Mutating a Nanobody Against a Colicin D Immunity Protein Domain

The target is a colicin D immunity protein domain-containing protein from Sneathia.

Target sequence: MKFIDYINKIKKHLSNPNKTCDEYFKFYMEIDSNYPSKNLSYDEEYFVDDIREVTEYTEYWNKTKHFKKLDEELKKVLAKYGY

Starting nanobody, numbered sequentially along the chain: EVQLVESGGGLVQPGGSLRLSCAASGFNFILRVMAWFRQAPGKEREFVAESIVDEPANYGASVVGRFTMSRDDSKNTVYLQMNSLRAEDTAVYYCAARRIRRPPGDPDYWGQGTLVTVSS

Here is the predicted structure of the unmutated complex.
């Protein structure tokens, strides 16, 4: 996955607050399994690692309230890097 | 820079109580599994307790029912309330932090430790 596609997929997910638990799980599983790993700048590598720390909770936190909390953590990472 | 700073260790009589604290900085505290380990003289480091945000704490068999772990996310601090202390609880107690996918015995960060001595 290209870095820009990764960011855009995350932003698209965050733009829609009305999801079922299954839709949340599908997004988090997809992002956790499919992340940019090649030709990244230092800052891009740090951003991806910070996002992955959030998405690692997917198999552990699998209820809607948990996914909403993970969404808040994703927003913090985006803000930290200026995306 | 990551820092884990334990405090609250000391000398206590058998049957007594003690409360340990660990102040954390330099990482996203909410997303880290926080844990307590201990190491008695001449023994390997032993798992004591771990806490994941919004989940009940897990305990080692030797301390379950006597020790209670808690978190204060507003202060980036974890606590270990130790009750009904025994001589066998004498150890250096370590605070630790790990990412959720790391094995429980392989934390990313360790504190320097605080000594607890249970003796009459």
């Amino acid at each position: 996955m290209k870095f820009i596609d990764y960011i855009n997929k995350i932003k698209k997910h965050l733009s829609n607050p009305n999801k079922t638990c299954d839709e949340y799980f599908k997004f988090y599983m997809e992002i956790d399994s499919n992340y940019p790993s090649k030709n990244l700048s230092y800052d891009e590598e740090y951003f991806v690692d910070d996002i992955r720390e959030v998405t690692e909770y997917t198999e552990y936190w699998n209820k809607t309230k948990h996914f909403k909390k993970l969404d808040e953590e994703l927003k913090k990472v985006l803000a930290k890097y200026g995306y | 820079e990551v820092q884990l700073v334990e405090s609250g260790g000391g000398l206590v009589q058998p049957g007594g109580s003690l409360r340990l604290s660990c102040a954390a900085s330099g990482f996203n505290f909410i997303l880290r599994v926080m844990a307590w380990f201990r190491q008695a003289p001449g023994k390997e480091r032993e798992f004591v307790a771990e806490s994941i945000v919004d989940e009940p704490a897990n305990y080692g068999a030797s301390v379950v029912g006597r020790f209670t772990m808690s978190r204060d996310d507003s202060k980036n601090t974890v606590y270990l309330q130790m009750n009904s202390l025994r001589a066998e609880d004498t150890a250096v107690y370590y605070c630790a932090a790990r990412r959720i996918r790391r094995p429980p015995g392989d934390p990313d960060y360790w504190g320097q430790g605080t000594l607890v001595t249970v003796s009459s």

Every structure and every effect on binding described here comes from computation, and none has been measured.

Can the N28Q variant out-bind the running best, which for now is the starting design? No, it is predicted to fall far short. The binder's Asn28, in the CDR1 loop, makes a hydrogen bond to the target's Glu73. Glutamine offers the same amide on a side chain one carbon longer, yet the variant has no reliable bound position, so we have no new contacts to read. We can infer that this hydrogen bond may depend on reach as well as chemistry.

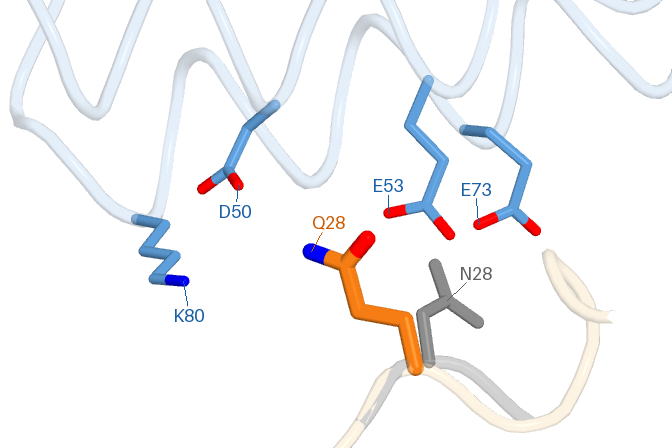
N28Q, laid onto the earlier design's pose near the target's Glu53 and Glu73, with the old side chain gray, the new one orange and target residues blue. These views use one predicted model apiece and draw its polar contacts as dashes; some don't hold up in repeat predictions, and the text doesn't count them.

How would you sum up the effect of R99K and I100L together? Greatly reduced binding, by prediction. Both sit in CDR3, where the binder's Arg99 forms salt bridges with the target's Asp49 and Glu56 and rests against Glu53, while its Ile100 lies against the target's Glu56, Tyr57 and Tyr60. The variant cannot be placed with confidence. Lysine keeps the charge but lacks arginine's broad, forked tip, and leucine keeps the size of isoleucine but moves the branch. Either could matter, and the pair does not tell us which.

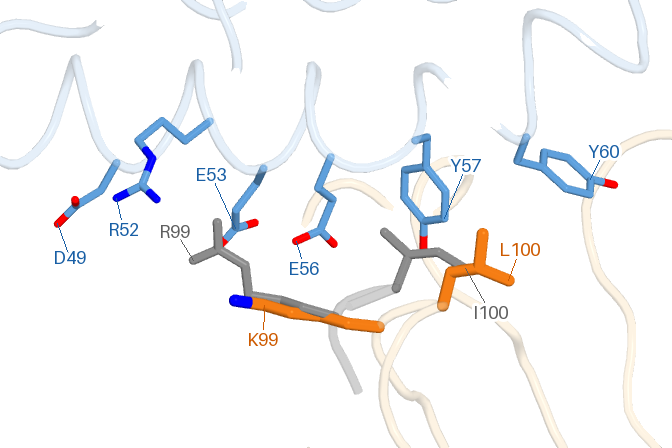
R99K and I100L beside the target's Asp49, Glu53, Glu56, Tyr57 and Tyr60.

What is the expected binding outcome of R32G with D54L? Probably much diminished binding. The binder's Arg32 in CDR1 pairs with the target's Glu53, and its Asp54 in CDR2 pairs with the target's Lys69. Neither glycine nor leucine can form a salt bridge, and no convincing complex emerges. Since both charges go at once, we cannot assign the loss to either mutation.

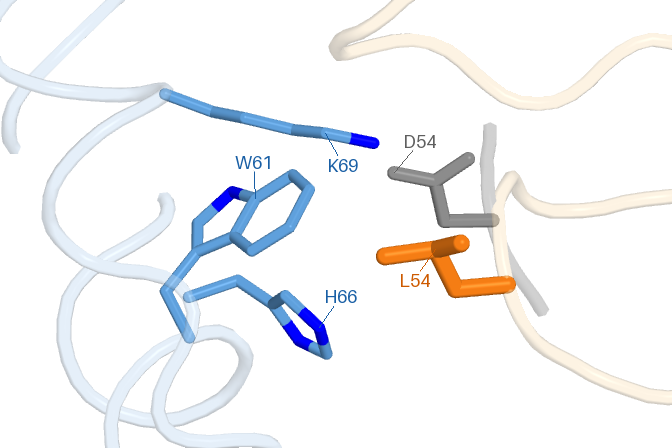
D54L near the target's Trp61, His66 and Lys69.

Can a variant carrying D54Q and R99T out-bind the running best? No, the prediction puts it far behind, with no dependable pose. Glutamine removes the negative charge facing the target's Lys69, and threonine is short and neutral where the binder's Arg99 reaches the target's Asp49 and Glu56. Both variants that replace Arg99 have fared badly, which casts suspicion on that change, but each carries a second mutation.

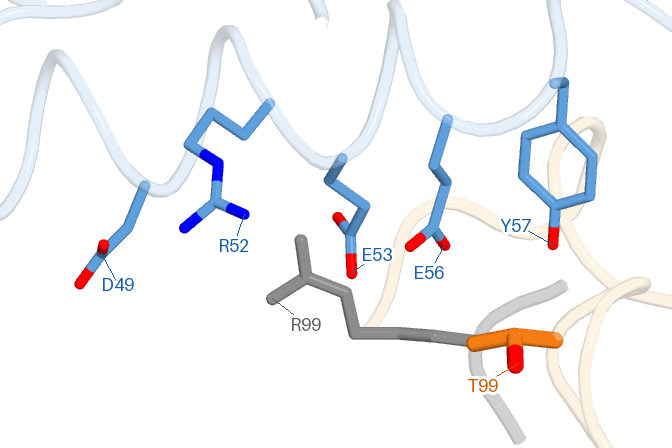
R99T near the target's Asp49, Glu53 and Glu56.

What, in short, does R32Y do to binding? It sharply reduces it in the prediction, and the binder's position becomes uncertain. Tyrosine is large and can donate a hydrogen bond, but it has no positive charge to offer the target's Glu53. Here the binder's Arg32 is changed alone, so we can infer that its salt bridge is probably important. Losing Arg32 could also be enough to explain the earlier result for R32G with D54L.

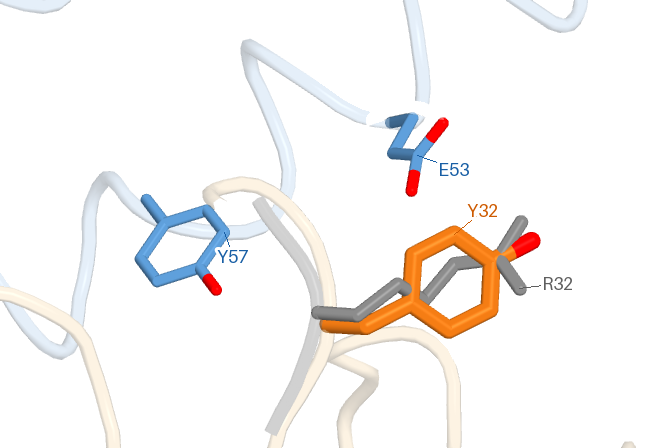
R32Y, laid onto the earlier design's pose, with the target's Glu53 and Tyr57.

What should we expect from I30V with E55T? Probably improved binding. Both binder residues lie at the margin of the interface. Ile30 in CDR1 only grazes the target's Tyr57 and Glu73, and the smaller valine grazes just Glu73. Glu55 in CDR2 brushes the target's Tyr60, Trp61 and His66, and threonine brushes just Tyr60. Meanwhile the binder's Val53 gains a contact with the target's Tyr57.

Trimming the margin may let the loops settle closer, and shedding a negative charge may suit this acidic surface, but such light contacts do not establish a cause or separate the two mutations. Both are carried forward in the new running best.

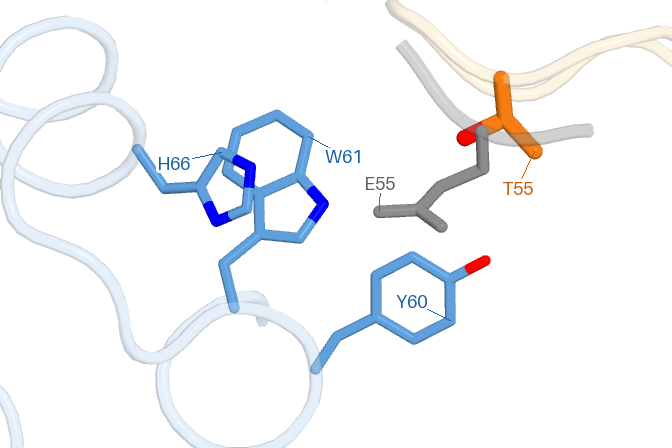
E55T with the target's Tyr60, Trp61 and His66.

Can the L31I variant out-bind this running best? No, it is predicted to trail by a wide margin. The binder's Leu31, in CDR1, nestles among the target's Glu53, Val54, Tyr57 and Glu73, and its backbone makes a hydrogen bond to Tyr57. With isoleucine, no trustworthy arrangement is found. The two side chains have the same atoms, but isoleucine branches next to the backbone, so the likely lesson is that this site selects for shape as well as hydrophobicity.

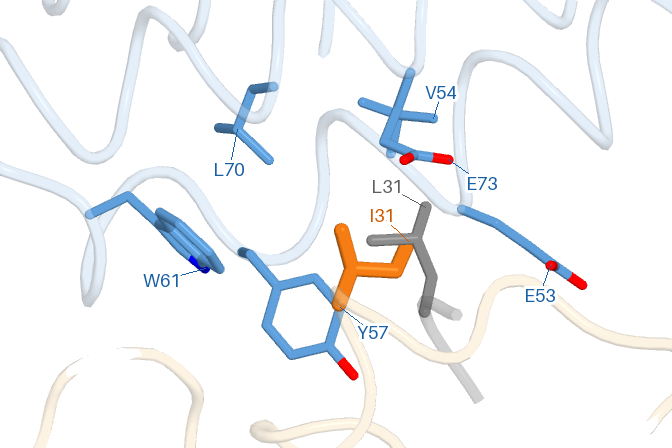
L31I among the target's Glu53, Val54, Tyr57 and Glu73.

How would you sum up the effect of D54L on its own? Greatly enhanced binding, by prediction. In the running best, the binder's Asp54 lies against the target's Lys69 and forms a salt bridge with it. Leucine gives up the bridge, stays against Lys69 and adds contact with the target's His66. The binder's Val30 also now sits firmly against the target's Glu73.

Why might losing a salt bridge help? An exposed ion pair often earns little, because water solvates both partners well, whereas a histidine ring and the carbon stem of a lysine offer surfaces that leucine can cover. The earlier variant containing D54L also lacked Arg32, along with the two mutations adopted since, and that may have hidden the benefit. D54L joins I30V and E55T in the running best.

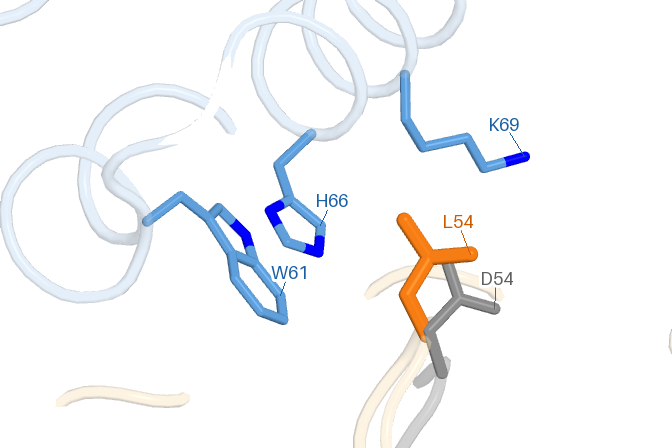
D54L with the target's Trp61, His66 and Lys69.

What is the expected binding outcome of R101H? Probably much weaker binding. The binder's Arg101, in CDR3, forms a salt bridge with the target's Asp32, lies along Glu56 and makes a hydrogen bond to that residue's backbone. The histidine variant yields no credible complex. Histidine is shorter and mostly uncharged at neutral pH, so it plausibly supplies neither the reach nor the charge these contacts need.

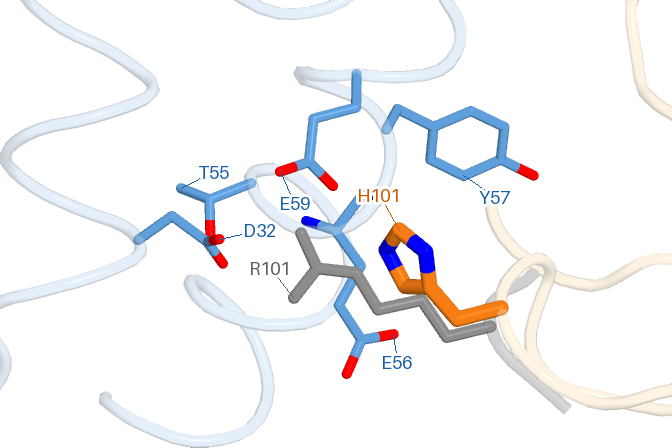
R101H, laid onto the earlier design's pose, near the target's Asp32, Glu56 and Glu59.

Can the I100M variant out-bind the running best? No, its computed binding is far poorer. This time we do have contacts to compare. Methionine keeps the hold that the binder's Ile100 has on the target's Tyr57 and Tyr60, but loses Glu56. Elsewhere, the binder's Thr55 comes to rest on the target's Tyr60, while its Val30 loses its packing against the target's Glu73. A flexible, unbranched chain may fill this spot less well than compact isoleucine, though these modest shifts only partly explain so large a drop.

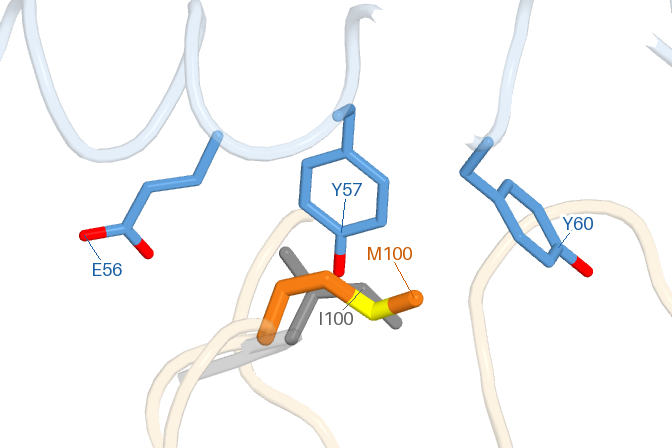
I100M against the target's Glu56, Tyr57 and Tyr60.

What, in short, do L31F and R99N do to binding? They are predicted to reduce it heavily, leaving no well-defined pose. Phenylalanine puts a rigid ring where the binder's Leu31 fits beside the target's Val54 and Tyr57. Asparagine puts a short, neutral amide where the binder's Arg99 bridges the target's Asp49 and Glu56. Crowding or lost charge could each account for the result, and this variant cannot distinguish them.

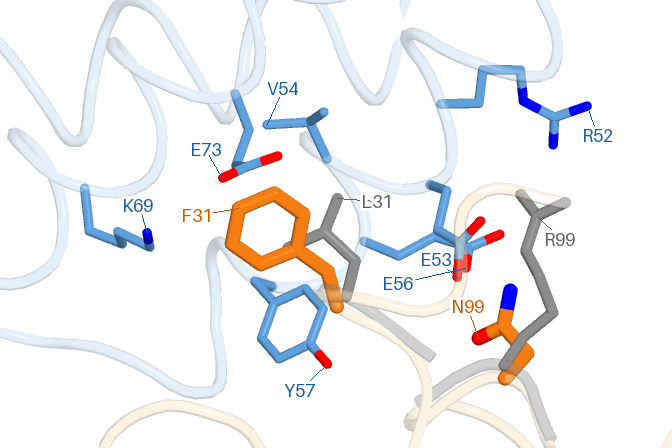
L31F and R99N, laid onto the earlier design's pose, near the target's Glu53, Val54, Glu56, Tyr57 and Glu73.

What should we expect from R32Y, now made in a binder carrying I30V, D54L and E55T? Probably much diminished binding once more. The binder's Arg32 still pairs with the target's Glu53 in the running best, and with tyrosine the complex again cannot be modelled with confidence. The gains elsewhere apparently do not make this salt bridge dispensable.

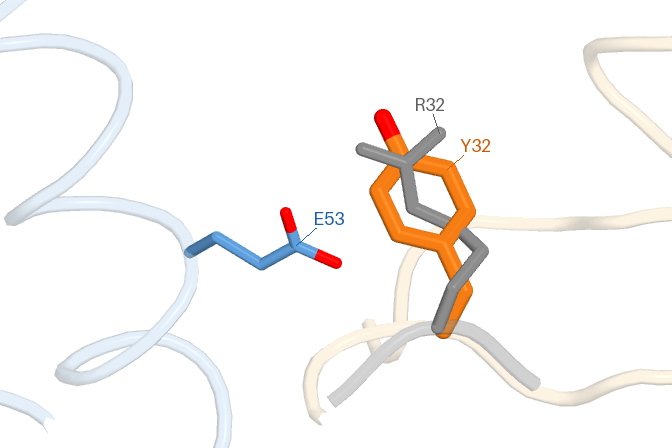
R32Y, laid onto the earlier design's pose, facing the target's Glu53.

Can the V53A variant out-bind the running best? No, it is predicted to fall short, though less severely than the other setbacks so far. The binder's Val53, in CDR2, rests on the target's Tyr57, whereas alanine contacts Trp61 instead. As with I100M, the binder's Thr55 gains packing on the target's Tyr60 and its Val30 loses packing on the target's Glu73. Valine's extra methyl groups probably help to cover the tyrosine ring and keep the binder seated.

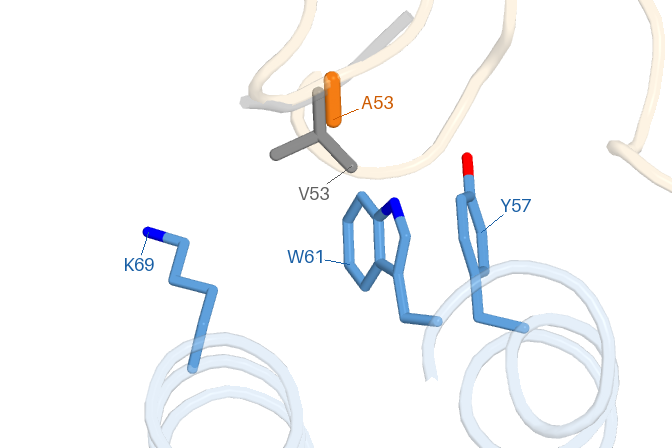
V53A near the target's Tyr57, Trp61 and Lys69.

How would you sum up the effect of I100G? A steep fall in predicted binding, with no reliable placement on the target. Glycine removes the whole side chain that the binder lays against the target's Glu56, Tyr57 and Tyr60, and it may also loosen CDR3. Taken with I100M, this suggests that the position needs hydrophobic bulk of a particular shape.

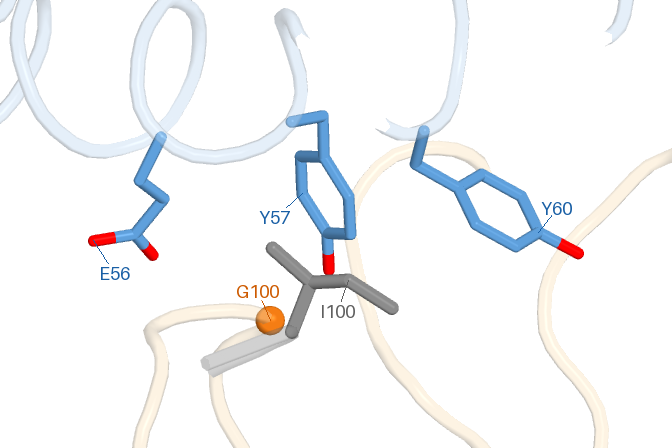
I100G with the target's Glu56, Tyr57 and Tyr60.

What is the expected binding outcome of L31T? Probably far weaker binding, and the way the two proteins meet is left unresolved. Threonine is smaller and more polar than the binder's Leu31 and, like isoleucine, branches next to the backbone. It would presumably leave the space by the target's Val54 and Tyr57 underfilled.

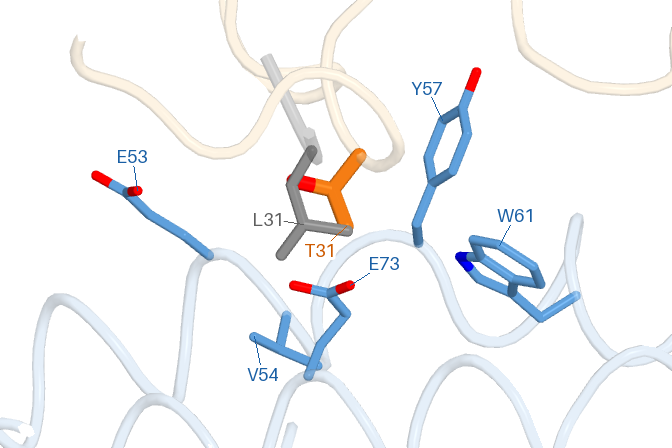
L31T among the target's Glu53, Val54, Tyr57 and Glu73.

Can L31F, with no accompanying mutation, out-bind the running best? No, it is predicted to fall far short, again without a convincing pose. So this mutation is damaging even with the binder's Arg99 intact, and its pairing with R99N tells us little about asparagine. A smaller, a larger and a differently branched residue have all fared badly in place of the binder's Leu31, which points to a close steric fit among the target's Glu53, Val54, Tyr57 and Glu73.

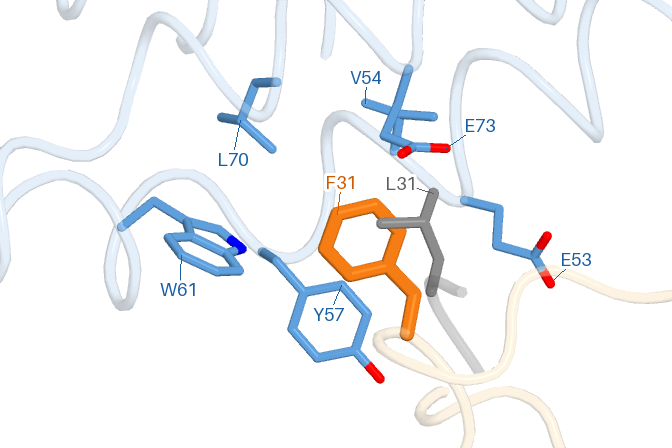
L31F among the target's Glu53, Val54, Tyr57 and Glu73.

The best design overall therefore carries I30V, D54L and E55T. It is predicted to bind far better than the starting design, although confidence in its modelled interface is only moderate.

Final sequence: EVQLVESGGGLVQPGGSLRLSCAASGFNFVLRVMAWFRQAPGKEREFVAESIVLTPANYGASVVGRFTMSRDDSKNTVYLQMNSLRAEDTAVYYCAARRIRRPPGDPDYWGQGTLVTVSS

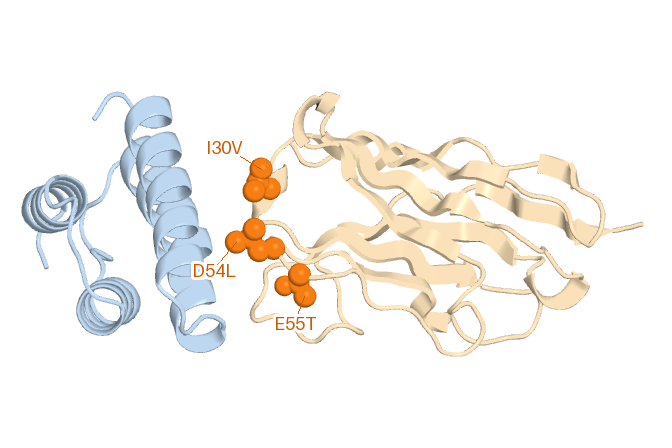
The whole final complex, with the target pale blue, the binder pale orange and the side chains that differ from the start as orange spheres.

What, then, does this target want from a binder? On its largely helical face, the predictions favor closely fitted aliphatic side chains around the target's Tyr57 and Tyr60: leucine at binder position 31, isoleucine at 100 and valine at 53, alongside the binder's Ile52, which was never varied. For the target's acidic residues they favor arginine, at binder position 32 for Glu53, at 101 for Asp32 and at 99 for Asp49 and Glu56, although position 99 was never changed alone. They also favor asparagine at binder position 28, facing the target's Glu73.

At the edge, the predictions favor leucine over aspartate at binder position 54, against the target's His66 and Lys69, and the smaller valine and threonine at 30 and 55, judged only as a pair. They count against removing the arginines, shrinking the central hydrophobic side chains, and assuming that a similar residue will do, since even glutamine for the binder's Asn28 or isoleucine for its Leu31 costs a great deal of predicted binding.